# Editing a nanobody against a tail assembly chaperone

The target is the tail assembly chaperone from Caudoviricetes sp., and the binder is a nanobody. Residues are numbered sequentially along each chain.

Target sequence: MQKIKINATSIGREKPVVLPVTVANVKKTLEFQAKQYNDGKKLEKYFQDGQADTSDVDFLLDNNLVMANQLDNIVKYITDVLELTDEEVEKLNNASTNDVYTLSSEISSKFINPSGEEVEEGGTPSKPQQSINEH

Starting nanobody sequence: QVQLVESGGGLVQAEGSLRLSCLVSGDMFFLNIMGWYRQAPGKQREFVARIIIGGSIKYADSVRGRFTISKDNSKKTLYLQMGSLQPEDTAVYYCRLLNLYDYWGQGTQVTVSS

This is the structural model for those sequences.
């Protein structure tokens, strides 16, 4: 089974997290991307000729709410895919927005295009001679 | 705290291509509405292209099919790939980033000679 490798040091995972490219994980990723797109699309009504009135209170409020909801969706997506503990969710919520977004982007992009990733096989068989002395 | 630095403008012949870059500093690159605008001499600034988080993209009708907006999140850079350039595309091109605040770059000149 094809697998991807995720660097999640921002939430305290010291080693890369290895995730299988399953139907379930790809589906979670496609649903996540769709939610982000649909939330951002809610702002389209405020643009006339590519410009929005930045003094419009309704626009400012909706922009803030879309941004907040997109962050919530990102946290939920990472939590679901990495199966985070409550402690790790707290670390994620206390991380910078750049770290959180970068982690979600790494996970989602690798599930959508895993062919560019080196597949790490689990349970490397010891070569008879080399591994006999390992401990 | 956000800084926008455009580059990649210049002189190019008609039917030529250019790629504009906008390097963004700051924590909120990934949550922003970002876009390209342009202003020709004696005209109002006009919309060229926009991308939002989640990937919704819009183009002005005058550039659809010729220009492509994209982001490289690892480099925190917004791009505008401009193809099939015409003299009418001559303008100063501005990068814009909109979040809680509205940020504009200083602009980069694009000149298309016939």
């Amino acid at each position: 089974m094809q697998k991807i490798k995720i660097n999640a040091t921002s939430i305290g995972r010291e080693k890369p997290v290895v995730l299988p490219v399953t139907v379930a994980n790809v589906k979670k990723t496609l649903e996540f991307q769709a939610k982000q797109y649909n939330d951002g699309k809610k702002l389209e009504k405020y643009f006339q000729d590519g410009q929005a009135d930045t003094s419009d209170v309704d626009f400012l409020l909706d922009n803030n709410l879309v941004m907040a909801n997109q962050l919530d969706n990102i946290v939920k997506y990472i939590t679901d895919v990495l199966e985070l503990t409550d402690e790790e969710v707290e670390k994620l919520n206390n991380a910078s927005t750049n770290d959180v977004y970068t982690l979600s982007s790494e996970i989602s992009s690798k599930f959508i295009n895993p062919s560019g990733e080196e597949v790490e096989e689990g349970g490397t068989p010891s070569k008879p001679q080399q591994s006999i002395n390992e401990h | 705290q956000v800084q926008l630095v455009e580059s990649g403008g210049g002189l190019v012949q008609a039917e030529g291509s250019l790629r504009l870059s906008c390097l963004v500093s700051g924590d909120m690159f990934f949550l922003n509405i970002m876009g390209w605008y342009r202003q020709a001499p004696g005209k109002q600034r006009e919309f060229v292209a926009r991308i939002i988080i989640g990937g919704s993209i819009k183009y002005a009708d005058s550039v659809r099919g010729r220009f492509t907006i994209s982001k490289d999140n690892s480099k925190k850079t917004l791009y505008l790939q401009m193809g099939s350039l015409q003299p009418e595309d001559t303008a100063v091109y501005y990068c814009r980033l909109l979040n809680l605040y509205d940020y504009w770059g200083q602009g980069t000149q694009v000149t298309v000679s016939s």

Every structure and every binding outcome below was computed, and none was measured in a laboratory.

## N99T and L100F

The first design changed two neighbors in the nanobody's CDR3 loop. N99T swapped one small polar residue for another, and L100F replaced a greasy side chain with a larger aromatic one. In the parent sequence neither residue had a target contact to describe, because the model could not place the nanobody reliably.

The design ranked about level with the parent, which was kept. The new T99 and L100F's phenylalanine had no dependable placement either, so the contacts offer no explanation.

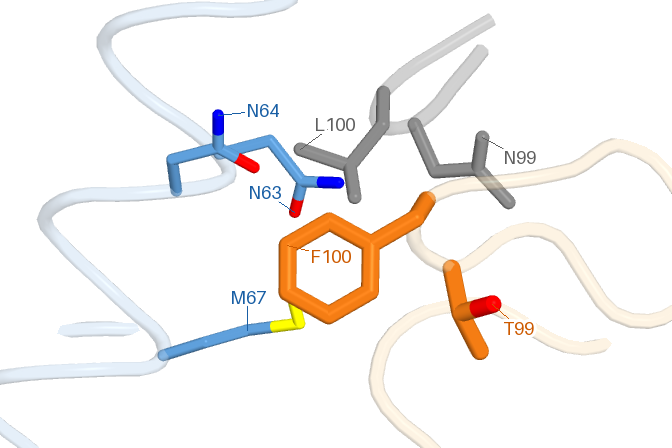
Close-up of N99T and L100F with target residues N63, N64 and M67; old side chains are gray, new ones orange and the target's residues blue. Dashes in these pictures mark polar contacts in a single prediction; the description keeps to bonds found in a majority of the models.

## L100R

This edit put a long, positively charged arginine at CDR3 position 100, where the parent sequence had leucine. As before, the old side chain had no reliably modelled partner on the target.

The edit was predicted to be harmless, neither helping nor hurting, and the parent sequence did not change. R100 could not be placed with confidence, so nothing can be said about how its charge met the target.

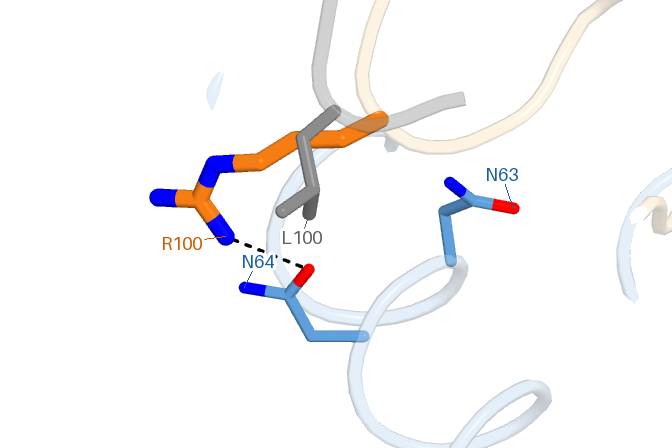
Close-up of L100R with target residues N63 and N64.

## S56T

S56 sits in CDR2. Threonine keeps serine's hydroxyl and adds a methyl group, making this a small edit. S56 had no trustworthy contact in the parent sequence.

Predicted affinity was essentially unchanged, and the parent stayed in place. T56 was modelled against the target's E44, a helix residue, but that single contact brought no predicted gain.

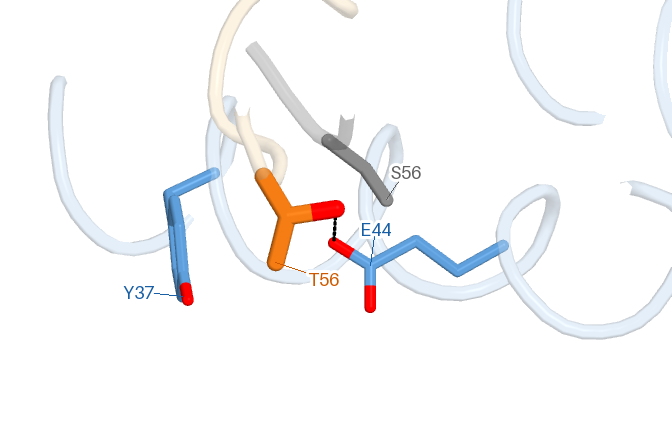
Close-up of S56T with target residues Y37 and E44.

## I33P and I53P

Here two isoleucines became prolines, I33P in CDR1 and I53P in CDR2. Both edits trade a flexible greasy side chain for a compact ring that stiffens the backbone. The parent sequence still gave no reliable contacts for either isoleucine.

The design scored above its parent and became the new parent sequence. P33 now lay against the target's F47, and the backbone of P53 formed a hydrogen bond to the target's Q70. Stiffer loops may have helped, but the prolines came together, so neither can be given the credit.

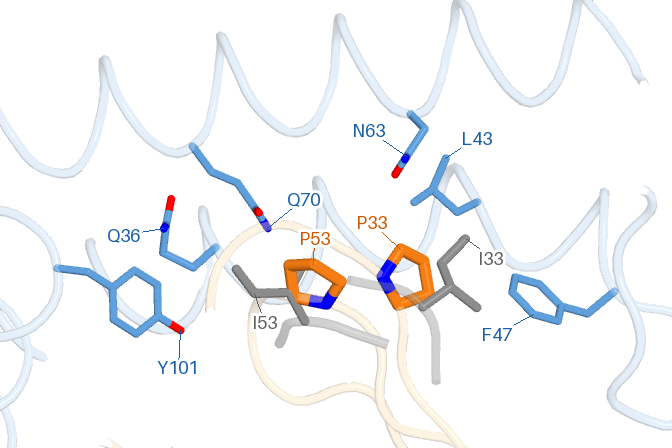
Close-up of I33P and I53P with target residues Q36, L43, F47, N63, Q70 and Y101.

## L100R, a second time

The leucine-to-arginine edit at CDR3 position 100 was now made in the proline-bearing parent. There, L100 rested on L60, a greasy residue on a target helix.

This time the design ranked far better, and R100 was carried forward. Arginine still lay against the target's L60, presumably through the greasy part of its long chain. The nanobody shifted on the target, and its N73 lost contact with the target's Y101. These contacts do not explain so large a gain. The same edit had made no difference in the starting sequence, so its predicted value depended on its surroundings.

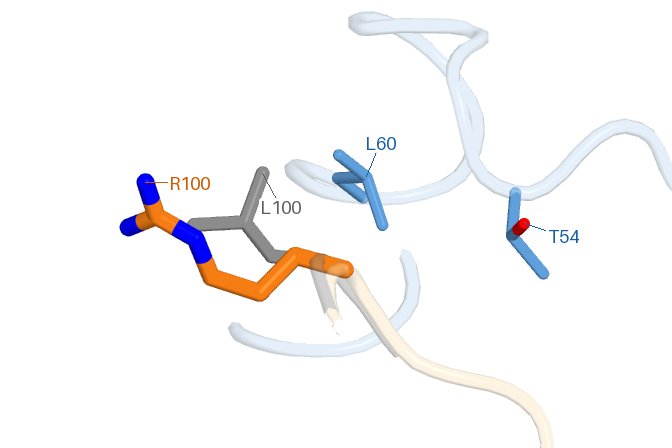
Close-up of L100R with target residues T54 and L60.

## N99L and D102L

Two polar CDR3 residues were replaced by leucine. In the parent sequence N99 only grazed the target's T54, L60 and N63. D102 was more engaged, with a hydrogen bond to the target's T54 and packing against the same residue.

The design scored far below the parent, which was retained. Neither leucine had a reliable placement on the target. Leucine cannot replace the hydrogen bond made by D102's side chain, a likely part of the problem, though this pair alone cannot separate the two edits.

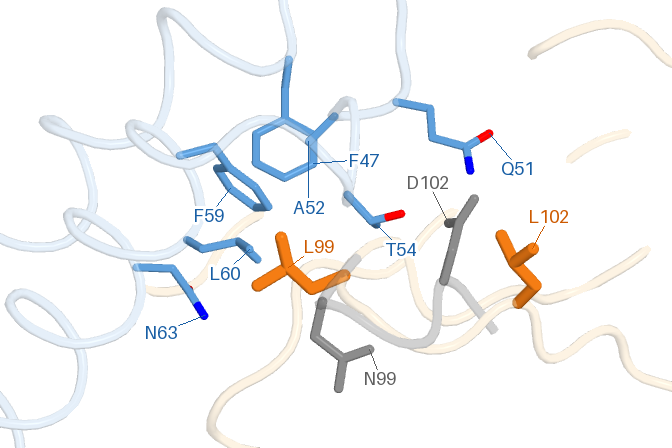
Close-up of N99L and D102L with target residues F47, Q51, A52, T54, F59, L60 and N63.

## D102A

This edit cut D102 back to alanine and left N99 alone. It removed the acidic group that bonded to the target's T54, along with most of the side chain that packed there.

Predicted affinity was much lower, and the parent sequence kept its aspartate. A102 had no dependable contact, and confidence in the whole arrangement was lost. Removing D102 was therefore enough to cause a large predicted loss, probably because its polar link to T54 went with it. How much N99L had contributed in the previous design remains unknown.

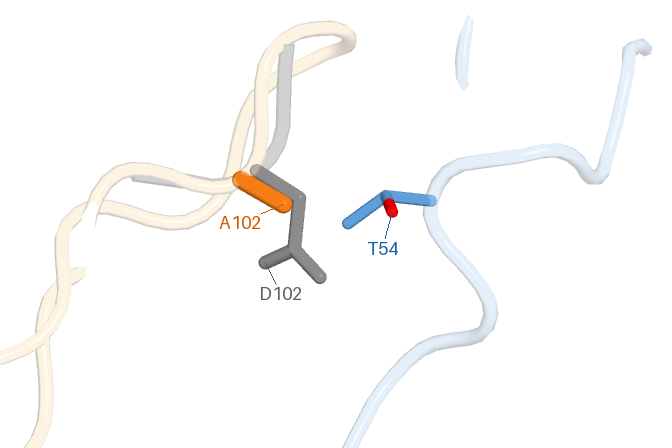
Close-up of D102A with target residue T54.

## L31V

L31, in CDR1, packed against M67, L71 and Y101 of the target, a largely greasy patch formed by helices. Valine is also greasy, but shorter.

The edit was predicted to weaken binding, so L31 stayed. V31 still met the target's M67 and Y101 but no longer reached L71, a loss that fits its smaller size. The nanobody also shifted, and a new backbone-to-backbone hydrogen bond between its K71 and the target's E121 did not make up the difference.

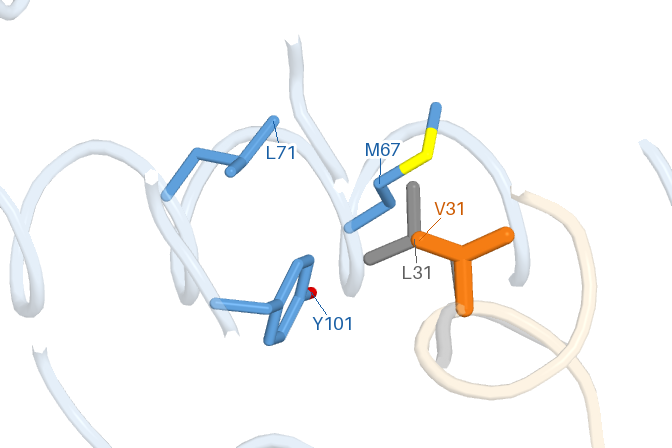
Close-up of L31V with target residues M67, L71 and Y101.

## P53E and G54L

This design made two neighboring CDR2 edits. P53E replaced proline with an acidic side chain, and G54L gave glycine a bulky greasy one. In the parent sequence P53 offered a backbone hydrogen bond to the target's Q70, while G54 lightly brushed Q36, Y37 and Q70.

The design ranked worse and was set aside. It did form new contacts: E53 packed on the target's Q36 and hydrogen-bonded to Y101, L54 packed on Q33, and the nanobody's N73 met Y101. The bond to Q70 was gone, however, and the nanobody had moved. The added bulk and charge may have suited this polar patch poorly, but the two edits cannot be told apart.

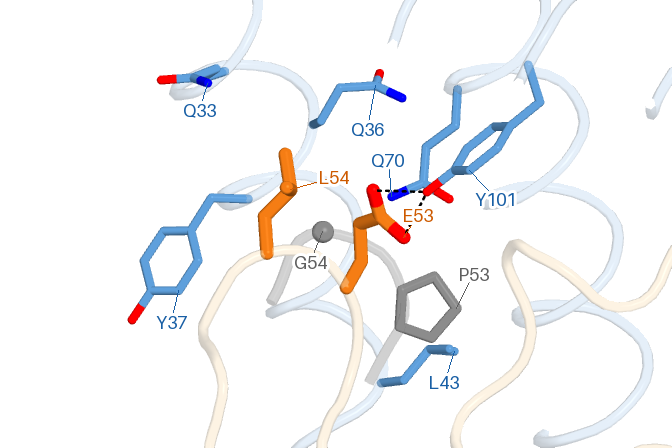
Close-up of P53E and G54L with target residues Q33, Q36, Y37, L43, Q70 and Y101.

## N32S

N32, in CDR1, made a hydrogen bond to N63 on a target helix. Serine is also polar, but shorter.

The design fell far below the parent, and N32 was kept. S32 had no steady contact with the target, probably because it was too short to reach N63. The nanobody shifted and CDR3 suffered: R100 lost the target's L60, D102 lost its packing on T54, and L98 moved from T54 to D53 and F59. A new hydrogen bond from K58 to the backbone of the target's Q48 did not compensate.

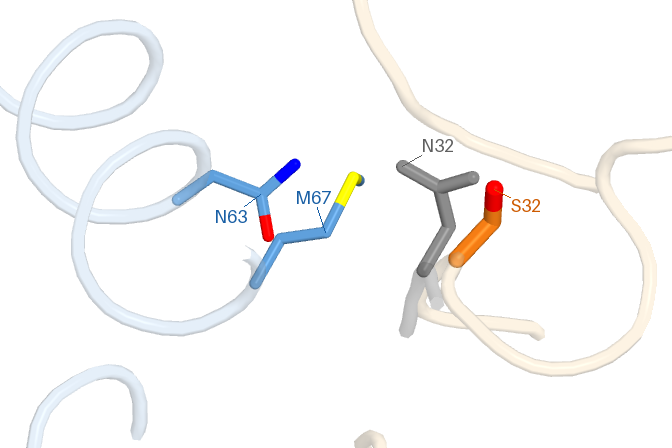
Close-up of N32S with target residues N63 and M67.

## R96Y

R96, in CDR3, used its side chain to hydrogen-bond to the target's Q51 and to the backbone of A52, both in a loop. Tyrosine can still hydrogen-bond, but it is aromatic and uncharged.

Predicted affinity was lower, and arginine remained. Y96 packed on the target's G50 and bonded to its backbone instead. Nearby, the nanobody's Y37 and R50 gained contacts with G50 and D49, respectively. Elsewhere, N32 lost its bond to N63, S56 lost the target's Y37, and R100 lost L60. Tyrosine probably could not replace arginine's longer, charged reach.

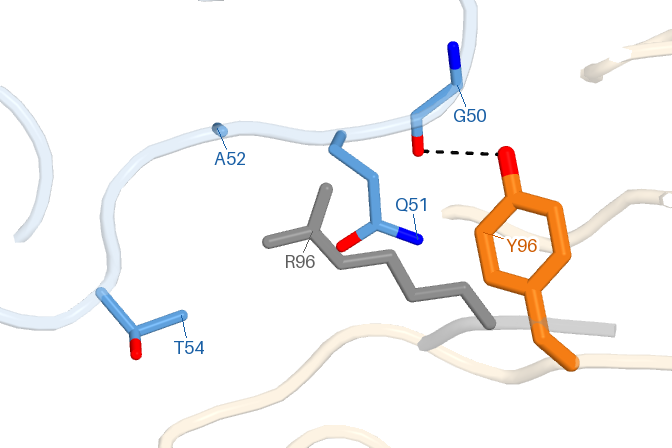
Close-up of R96Y with target residues G50, Q51, A52 and T54.

## I52L

I52, in CDR2, packed against G40, L43, E44 and F47 of the target. Leucine is the same size and equally greasy, but branches at a different point.

The design scored above its parent, and L52 was carried forward. It touched the same target residues as isoleucine had. Around it, P33 and P53 both gained packing on the target's L43, and T68 reached I132, while P53's backbone bond to Q70 disappeared. Leucine's shape may simply fit this greasy patch better.

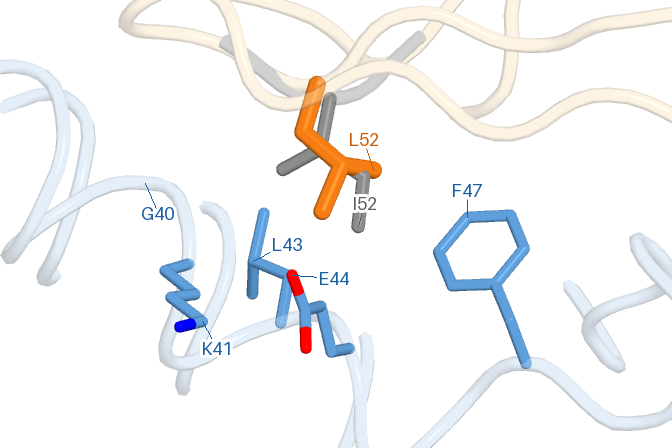
Close-up of I52L with target residues G40, K41, L43, E44 and F47.

## R50W and Y59F

Both edits fell in CDR2. R50W exchanged a charged side chain that packed on the target's F47 for a large aromatic one. Y59F removed a hydroxyl from a residue that only grazed the target's I132.

The pair was predicted to be harmful, and the parent sequence was unchanged. W50 packed on the target's E44 and F47 and hydrogen-bonded to the backbone of F47, whereas F59 had no steady contact. The nanobody shifted, with N32 losing N63 and P33 losing L43. Tryptophan's bulk may have forced that movement, but the edits were not tested separately.

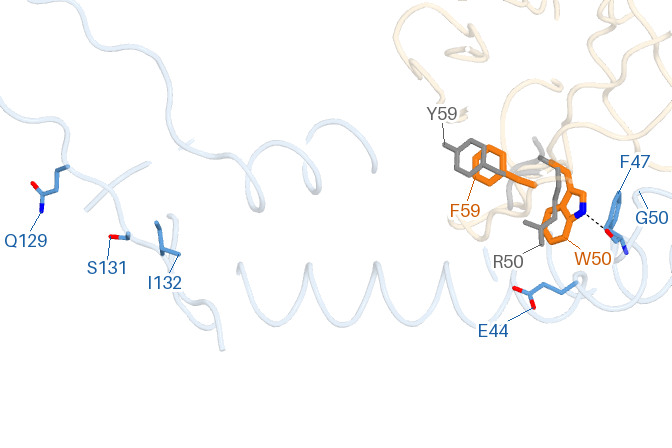
Close-up of R50W and Y59F with target residues E44, F47, G50, Q129, S131 and I132.

## L98N

L98, in CDR3, packed against the target's F47 and T54. Asparagine is a little smaller in reach and far more polar.

This design ranked below the parent, which kept its leucine. N98 still met F47 but lost T54, and the shifted nanobody gave up the N32 bond to N63 and the P33 packing on L43. A polar side chain is probably a poorer partner for the aromatic F47.

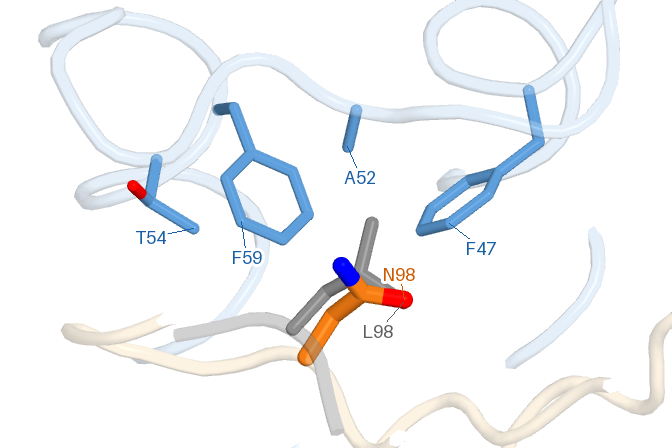
Close-up of L98N with target residues F47, A52, T54 and F59.

## I51D

I51 sits in CDR2 but had no steady contact with the target. The edit replaced its greasy side chain with an acidic one.

The predicted outcome was about even, and the parent sequence stood. D51 did not touch the target steadily either, which fits the lack of effect. P53 regained its backbone bond to the target's Q70, while R96 lost its bond to the backbone of A52 and T68 lost I132.

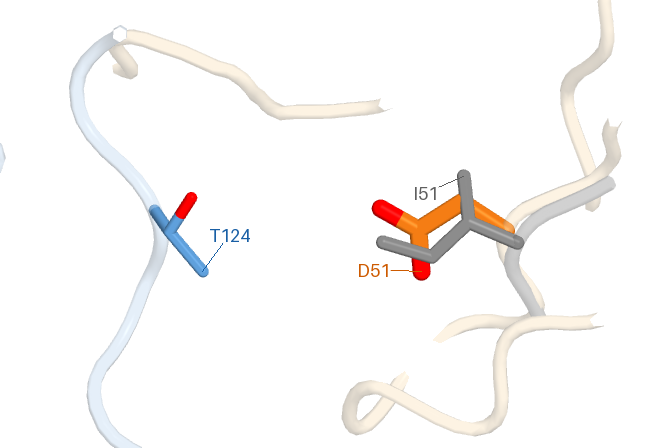
Close-up of I51D with target residue T124.

## The final design

The best design overall carried I33P, I53P, L100R and I52L, and it ranked far better than the starting sequence.

Final nanobody sequence: QVQLVESGGGLVQAEGSLRLSCLVSGDMFFLNPMGWYRQAPGKQREFVARILPGGSIKYADSVRGRFTISKDNSKKTLYLQMGSLQPEDTAVYYCRLLNRYDYWGQGTQVTVSS

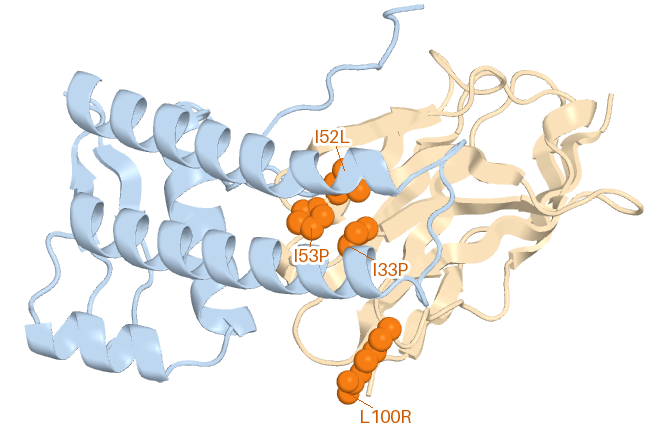
The whole final complex, with the target pale blue, the binder pale orange and the side chains that differ from the start shown as orange spheres.

## What this target wants from a binder

The predictions favor greasy side chains from CDR1 and CDR2 against the target's helices. Position 31 favors leucine, long enough to span M67, L71 and Y101. Position 52 favors leucine over isoleucine against G40, L43, E44 and F47. Prolines at 33 and 53 were favored as a pair, with their separate shares unknown. P53's backbone bond to Q70 seems dispensable, since the best design lacks it.

Polar side chains are favored where they meet specific partners. D102 should keep its acidic group near T54, and N32 its reach to N63. R96 is favored over tyrosine beside Q51 and A52. Between these polar contacts, L98 should stay greasy against F47 and T54. Arginine at 100 is favored over leucine beside L60, but only once the prolines are present, and the reason is unclear.

The predictions advise against shortening L31 or N32, removing D102's acid, or making position 98 polar. Charge and bulk together at 53 and 54 also fared poorly, as did the paired edits at 50 and 59, though the residue responsible is unresolved in each case. Position 51, which has no steady contact, tolerated a change to aspartate and appears to matter little.